# Recognition of a Labrenzia helix-turn-helix protein by a minibinder

The target is a helix-turn-helix protein from Labrenzia sp. THAF35.

Target sequence: MEWHERLERKRLEKGISGAELGRLSGIKYDNVMKYLRGKVEKPRGDTLSRLASALGTTEKFLLYGDIEQTNGAATVNYDRATAAEFIKTSSQAYDQKVYNEAFDLTLELQKTFAKESLVGREDFQKALLLIYEAKLKNRT

Starting binder sequence: SEEDINILRKLLRGAKEKEAILVRLLRKLENKGEEPSEEDKEEIEILKKQIEKIKNAIEELAEIIRILEEEMQ

In silico complex, binder last:
């Protein structure tokens, strides 16, 4: 889960609009919307501090979540091309349409809240393979 | 294997928790007791789309788990 997704989750949990988040954080609405839409990978200055205070959370949670920091290679875990090579070497057959459906489903499930999300590269790859094999068997 | 299916069951539980939280947040916005602003209306629509997406993912994953459970018998 990326920091902008944790930001959006906290905003929704607090039950405030983007406009209200801007007022509470002292950040212009247009910039708040950029952060919520994932247009900024690395927030600068005191932006995280202001957002965290407005939402009643911490900078650490926004940047890293509870346990996502321990995954190490989180970016690699979500790379469609790298995961395709894993499937090609792990399954007897490769069907690109079935693979794309399996990847999209696994990725959507990975975006669950931190407690129940896939936390490791190996868990993501295993879930992807299981979903892919099941879809491959039942494609007809 | 049973361990493999348990990984998927864990994902399913997490997806259902996400759906429940999104539904609660939607209800909170719809039931504020005030006229919704244009921003509130937009956010209600976004929540509805998010709920539809997670519902579809839940249904698809549950079917996969059912299939795998039958294969183990």
């Amino acid at each position: 889960m990326e920091w902008h997704e944790r930001l959006e989750r906290k905003r929704l949990e607090k039950g405030i609009s983007g406009a209200e988040l801007g007022r509470l954080s002292g950040i212009k609405y247009d910039n708040v919307m950029k952060y919520l839409r994932g247009k900024v990978e690395k927030p600068r200055g005191d932006t995280l501090s202001r957002l965290a205070s407005a939402l009643g959370t911490t900078e650490k949670f926004l940047l890293y979540g509870d346990i996502e920091q321990t995954n190490g290679a989180a970016t690699v875990n979500y790379d469609r091309a790298t995961a395709a090579e894993f499937i090609k070497t792990s399954s007897q057959a490769y069907d690109q349409k079935v693979y794309n459906e399996a990847f999209d489903l696994t990725l959507e499930l990975q975006k669950t809240f931190a407690k129940e999300s896939l936390v490791g590269r190996e868990d993501f790859q295993k879930a992807l393979l299981l979903i892919y094999e099941a879809k491959l068997k039942n494609r007809t | 294997s049973e361990e493999d299916i348990n990984i998927l069951r864990k994902l399913l539980r997490g997806a259902k928790e996400k759906e429940a939280i999104l539904v609660r947040l939607l209800r909170k916005l719809e039931n504020k007791g005030e006229e919704p602003s244009e921003e509130d209306k937009e956010e209600i629509e976004i929540l509805k789309k998010q709920i539809e997406k997670i519902k579809n993912a839940i249904e698809e994953l549950a079917e996969i788990i059912r299939i795998l459970e039958e294969e183990m018998q």

All structures and binding outcomes here are computed predictions, not measurements.

## Trial 1: Ile7Val and Glu60Tyr

Against the target, the Ile7Val/Glu60Tyr variant is predicted to perform far worse than the starting binder, which remains the working design. Originally, binder Ile7 rests against target Lys126, while binder Glu60 touches target Leu105 and forms a salt bridge with Lys135. Losing that charge pair may matter, but the variant cannot be placed reliably enough to tell.

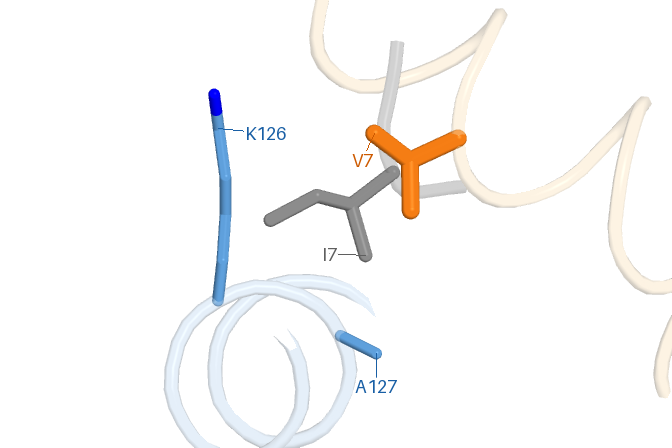
Ile7Val beside target Lys126 and Ala127, with the old side chain gray, the new one orange and target residues blue. Throughout, dashed lines are the polar contacts of just the one model drawn; the text counts only contacts that most of the models share.

## Trial 2: Gln50Arg and Ile64Val

With Gln50Arg and Ile64Val, predicted binding is up, and both edits enter the working design. On the binder's second helix, Gln50 only grazes the target, whereas Arg50 pairs with target Glu108. The smaller Val64 keeps target Ile131 and Ala134 and adds Lys135 as the binder shifts. Either the charge pair or an easier fit could explain the gain.

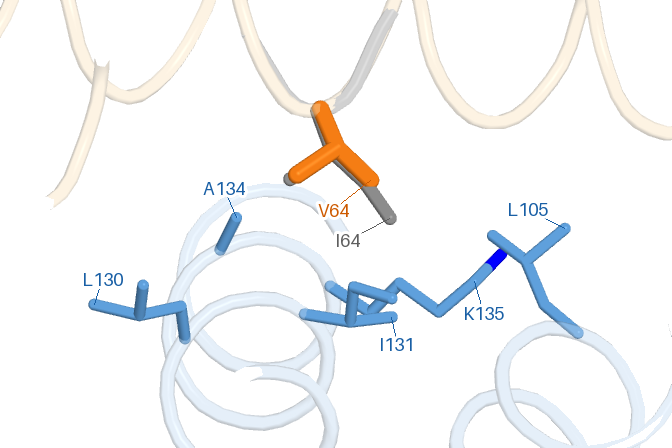
Ile64Val, overlaid on the new pose, near target Ile131, Ala134 and Lys135.

## Trial 3: Ala15Met and Glu60Ile

In the modelled complex, Ala15Met with Glu60Ile sharply reduces affinity, and neither is kept. Binder Ala15 originally just brushes target Phe113, and the variant finds no dependable placement. As in trial 1, position 60 gives up the carboxylate that pairs with target Lys135, a plausible shared cause.

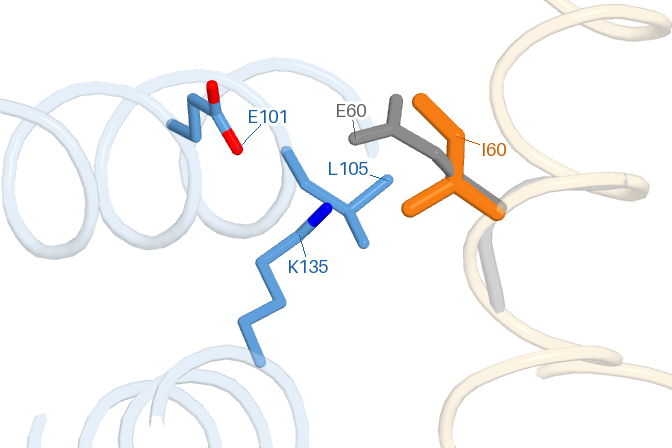
Glu60Ile, overlaid on the earlier pose, near target Glu101, Leu105 and Lys135.

## Trial 4: Leu11Phe and Glu71Ala

The predicted grip of the Leu11Phe/Glu71Ala variant loosens, so the working design stands. On the binder's first helix, Leu11 touches target Phe113 and Leu118; phenylalanine reaches Leu109, Phe113, Val119 and Ala127. Binder Ala71, however, forfeits a salt bridge to target Lys137, which may outweigh the broader packing.

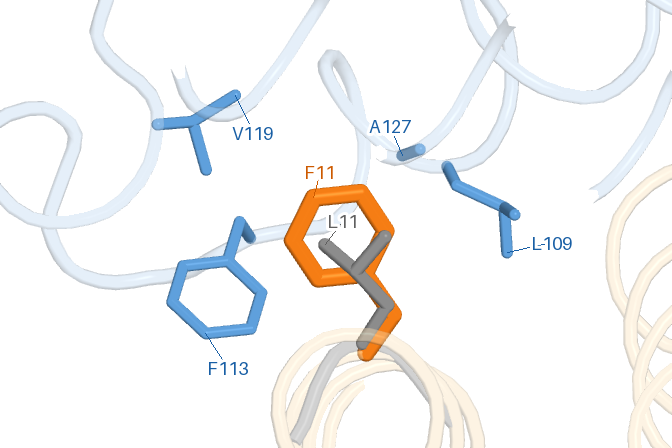
Leu11Phe, overlaid on the new pose, among target Leu109, Phe113, Val119 and Ala127.

## Trial 5: Asp4Phe and Leu25Gln

The Asp4Phe/Leu25Gln variant is predicted to perform worse than the working design and is dropped. Binder Phe4 still meets target Lys126 and Leu130 but cannot form aspartate's salt bridge with the lysine. Binder Gln25 loses leucine's contact with target Tyr64. Either loss could be responsible.

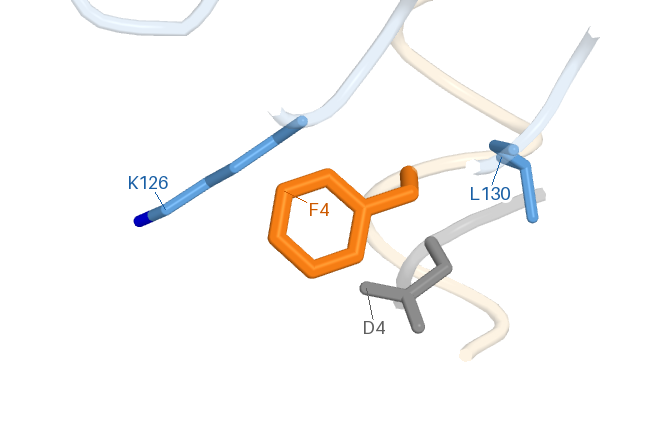
Asp4Phe beside target Lys126 and Leu130.

## Trial 6: Ala15Leu and Glu63His

With Ala15Leu and Glu63His, computed binding is flat, and neither is adopted. Both original residues hardly reach the target. Binder Leu15 now lies against target Leu109, Thr112 and Phe113, and binder His63 hydrogen-bonds to target Asn138. Lost contacts with target Tyr64 and Asp66 may offset these additions.

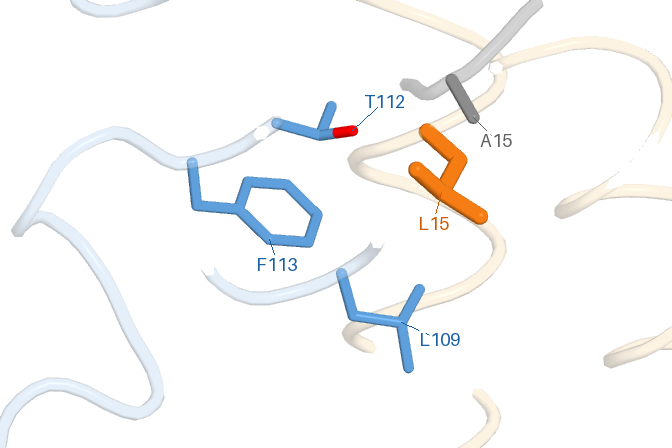
Ala15Leu beside target Leu109, Thr112 and Phe113.

## Trial 7: Lys18Tyr and Arg50Gln

Lys18Tyr with Arg50Gln is modelled as affinity-neutral, leaving the working design unchanged. Binder Tyr18 keeps target Thr112 and trades a hydrogen bond to the Asp66 backbone for contact with Leu12. Binder Gln50 gives up the bridge to target Glu108, so that bridge seems either dispensable or compensated in the shifted pose.

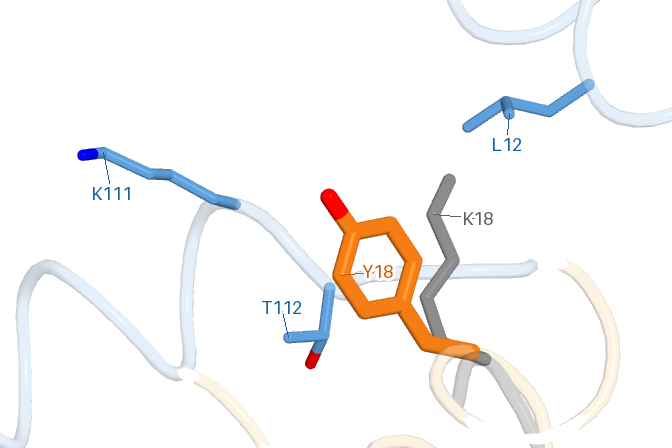
Lys18Tyr, overlaid on the new pose, near target Leu12, Lys111 and Thr112.

## Trial 8: Asp4Leu and Val64Ile

The computed grip of the Asp4Leu/Val64Ile variant loosens greatly, and it is discarded. Binder Leu4 retains target Leu130 but loses the bridge to Lys126, echoing trial 5. Binder Ile64 loses target Lys135 as the pose moves, so the added bulk may also contribute.

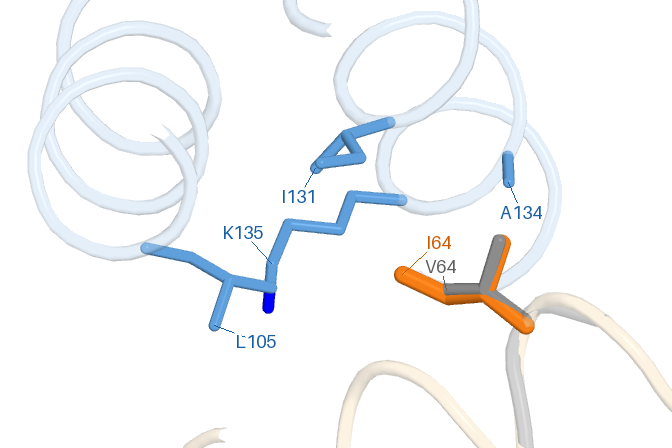
Val64Ile, overlaid on the new pose, near target Leu105, Ile131, Ala134 and Lys135.

## Trial 9: Val64Leu and Ile67Lys

With Val64Leu and Ile67Lys, predicted binding is far down, and neither is kept. Binder Leu64, like isoleucine, touches target Ile131 and Ala134 but misses Lys135. Binder Ile67 lies against target Ala134 and Asn138, whereas lysine only skims Asn138. This patch appears to suit valine at binder position 64 with a nonpolar neighbour.

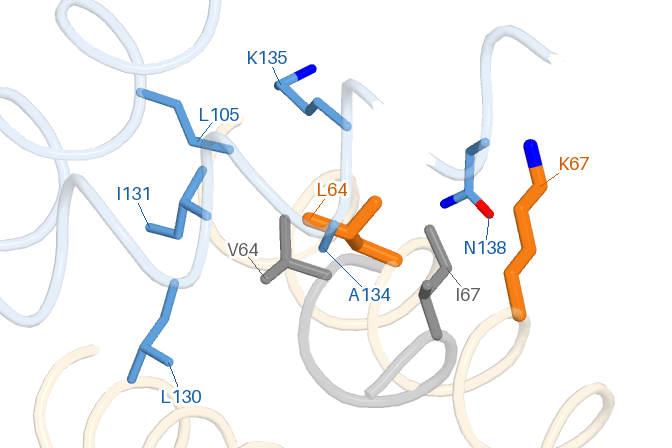
Val64Leu and Ile67Lys near target Ile131, Ala134, Lys135 and Asn138.

## Trial 10: Ala15Met and Lys18Asn

Ala15Met with Lys18Asn reduces predicted affinity and is set aside. Binder Met15 gains target Leu109, Thr112 and Phe113, as leucine does. The shorter binder Asn18 keeps target Thr112 but loses the Asp66 backbone bond. That bond also vanishes in neutral trials, so it does not readily explain the decline.

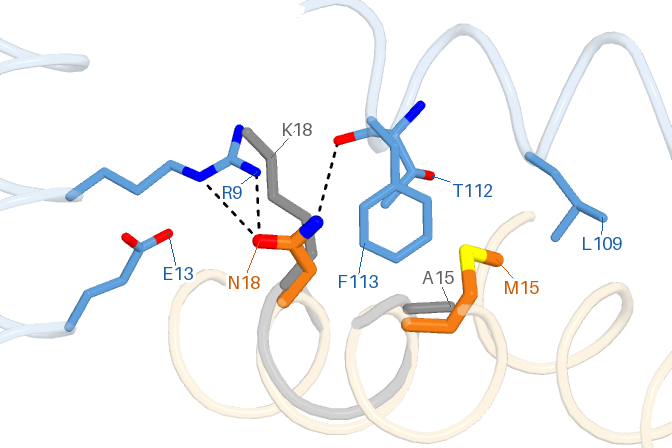
Lys18Asn and Ala15Met, overlaid on the new pose, near target Arg9, Glu13, Leu109, Thr112 and Phe113.

## Trial 11: Glu43Trp and Leu61Val

The Glu43Trp/Leu61Val variant is expected to perform far worse than the working design, which stands. Binder Trp43 replaces a salt bridge to target Lys60 with packing against Lys60 and Ile67. Binder Val61 still touches target Leu109. The lost charge or thinner hydrophobic cover could account for the fall.

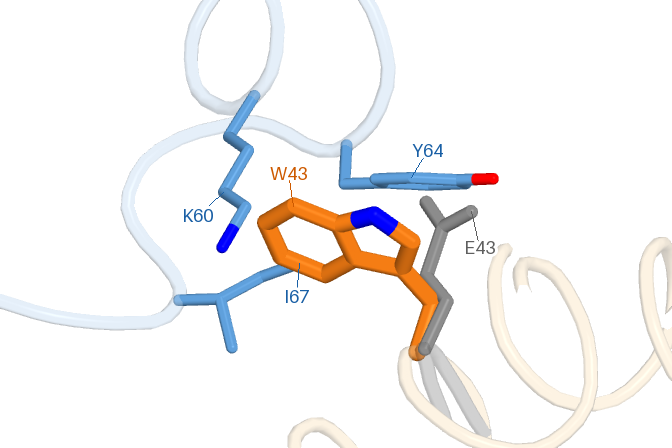
Glu43Trp, overlaid on the new pose, near target Lys60, Tyr64 and Ile67.

## Trial 12: Leu11Lys and Ala57Gln

With Leu11Lys and Ala57Gln, modelled binding is down, and both are dropped. Binder Lys11 leaves target Phe113 and Leu118 for Leu109, while binder Gln57 presses on target Leu105 and Glu108, which alanine only brushes. A charge in the greasy surroundings of position 11 is probably costly.

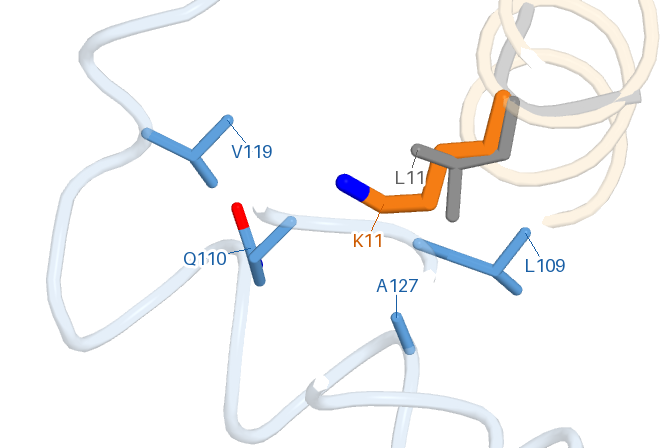
Leu11Lys, overlaid on the new pose, among target Leu109, Gln110, Val119 and Ala127.

## Trial 13: Gly14Val and Leu68Val

Gly14Val with Leu68Val lowers computed affinity and is not retained. Binder Val14 makes fuller contact with target Phe113 than glycine does, but the shortened Val68 withdraws from target Ala134, which binder Val64 also loses. Uncovering that patch may cost more than the new contact returns.

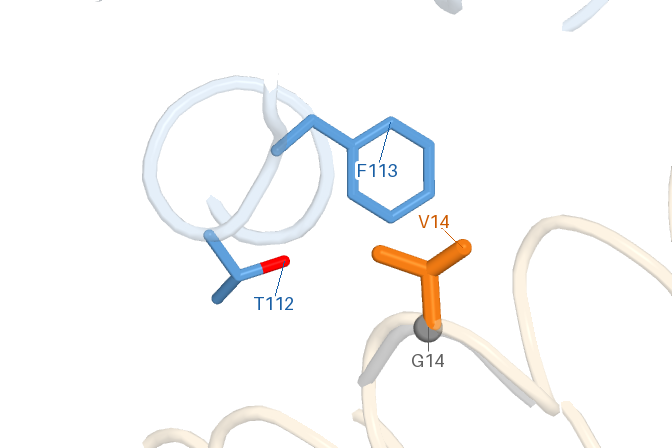
Gly14Val, overlaid on the new pose, beside target Thr112 and Phe113.

## Trial 14: Ile21Met and Ile46Trp

The predicted grip of the Ile21Met/Ile46Trp variant tightens, and it becomes the working design. As the pose shifts, binder position 21 moves from target Tyr64 to Leu12, Glu13 and Phe113. Binder position 46 leaves target Glu68 for Met33, Leu36 and Arg37, whose long side chains suit a broad indole ring. Together the edits seem to anchor the binder on the target's N-terminal region.

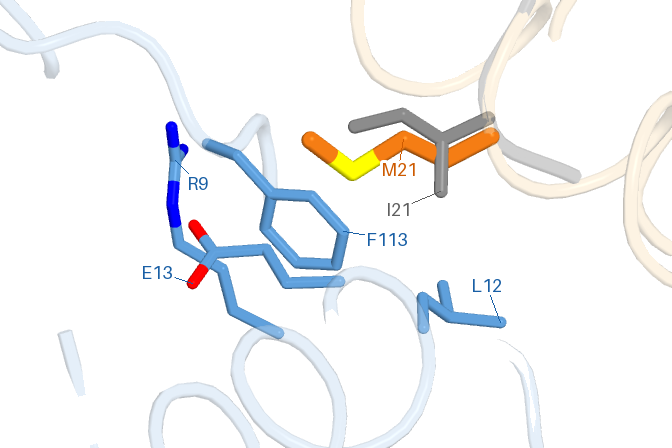
Ile21Met, overlaid on the new pose, near target Arg9, Leu12, Glu13 and Phe113.

## Trial 15: Leu11Phe and Met21Leu

The Leu11Phe/Met21Leu variant is predicted to outperform the working design and replaces it. Where binder Leu11 touches target Leu109 and Leu118, phenylalanine nests among Leu109, Gln110, Phe113, Val119, Asp123 and Ala127. Binder Leu21 keeps target Leu12 and Glu13 and swaps Phe113 for Arg9. The contrast with trial 4 may reflect the retained binder Glu71, the different pose or Leu21 itself.

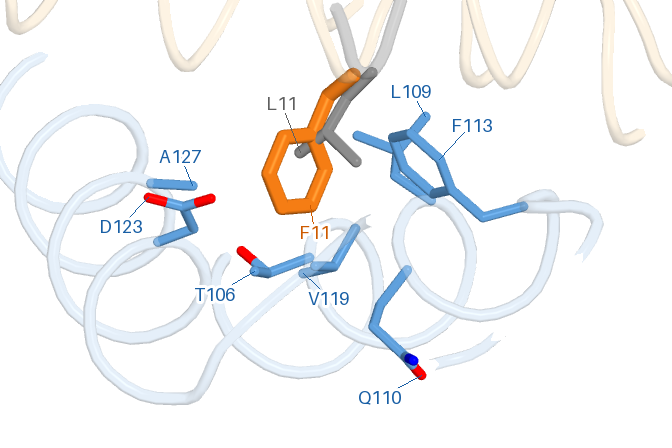
Leu11Phe among target Leu109, Gln110, Phe113, Val119, Asp123 and Ala127.

## Trial 16: Glu42Lys and Glu71Met

With Glu42Lys and Glu71Met, predicted binding is steeply down, and neither is kept. Binder Glu42 hydrogen-bonds to target Tyr29 and pairs with Arg37; lysine holds neither, perhaps repelled by the arginine. Binder Met71 touches target Lys137 without glutamate's salt bridge. Lost charge pairing at both sites is a likely cause.

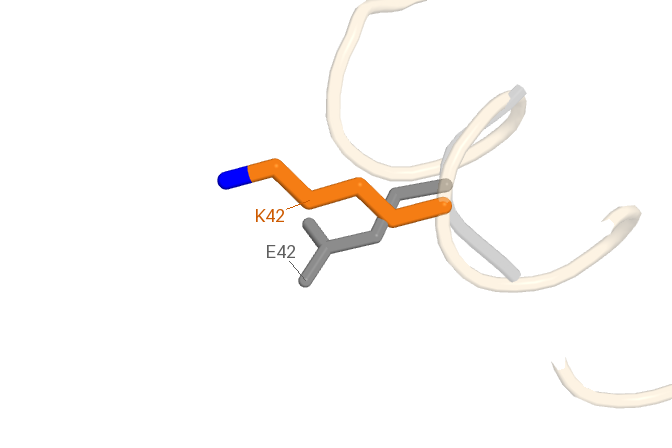
Glu42Lys, overlaid on the new pose, with no target residue near enough to draw.

## Trial 17: Lys53Leu and Ala57Gly

Lys53Leu with Ala57Gly greatly reduces modelled affinity and is discarded. Binder Leu53 loses lysine's contact with target Glu108, and binder Gly57 keeps only a glancing touch on target Leu105. These small changes hardly explain so large a fall, though glycine may also destabilize the second helix.

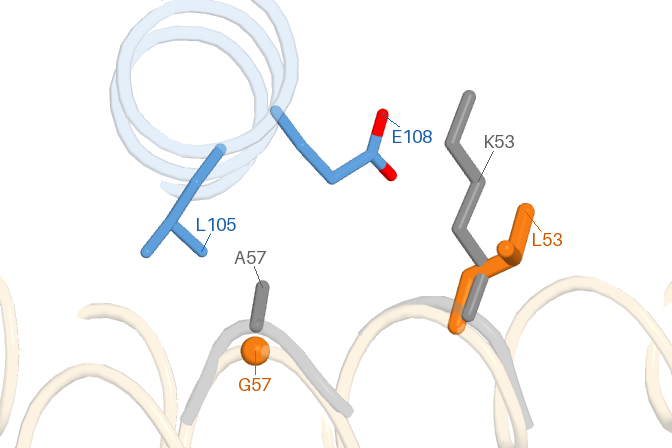
Ala57Gly and Lys53Leu, overlaid on the new pose, near target Leu105 and Glu108.

## Trial 18: Phe11Tyr and Glu71His

The predicted grip of the Phe11Tyr/Glu71His variant neither tightens nor loosens, and the working design stays. Binder Tyr11 preserves the ring's packing and adds hydrogen bonds to target Gln110 and the Phe124 backbone. Binder His71 replaces the salt bridge to target Lys137 with a hydrogen bond. The edits may offset each other, or both may be tolerated.

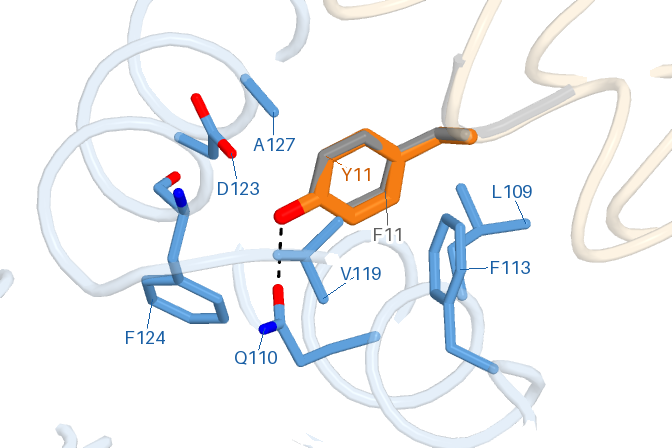
Phe11Tyr among target Leu109, Gln110, Phe113, Val119, Asp123, Phe124 and Ala127.

## What the target wants from a binder

The best design comes from trial 15 and is predicted to bind far better than the start. It carries Leu11Phe, Ile21Leu, Ile46Trp, Gln50Arg and Ile64Val.

Final binder sequence: SEEDINILRKFLRGAKEKEALLVRLLRKLENKGEEPSEEDKEEIEWLKKRIEKIKNAIEELAEVIRILEEEMQ

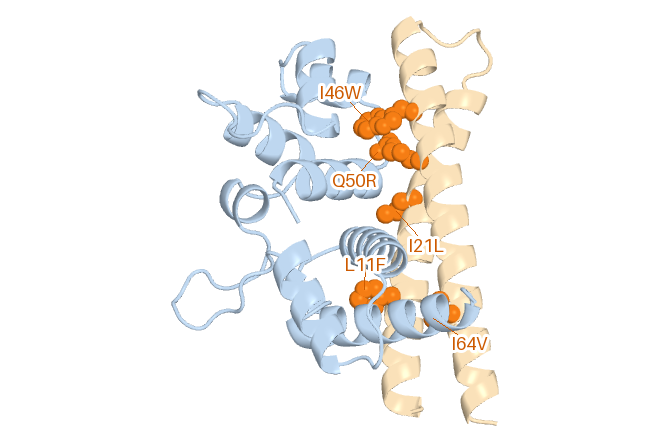
The final complex, with the target pale blue, the binder pale orange and side chains that differ from the start as orange spheres.

Because the edits come in pairs, individual preferences are inferences. The predictions favor three nonpolar anchors. An aromatic ring at binder position 11 fills the pocket lined by target Leu109, Phe113, Val119 and Ala127. Binder Leu21 and Trp46 cover the N-terminal region around target Leu12 and Met33. A compact binder Val64, flanked by Leu61 and Leu68, fits against target Ile131 and Ala134.

Around these anchors, the predictions favor acidic binder residues at 4, 42, 43 and 60, facing target Lys126, Arg37, Arg11 and Lys135 in the final pose, and a polar partner for target Lys137 at binder position 71. Binder Arg50 ends up paired with target Glu8, though its own contribution is uncertain. The predictions argue against replacing those acids with greasy or positive side chains, putting lysine at 11, enlarging 64, or combining leucine at 53 with glycine at 57. Added packing tends to help only when the surrounding charge pairs survive.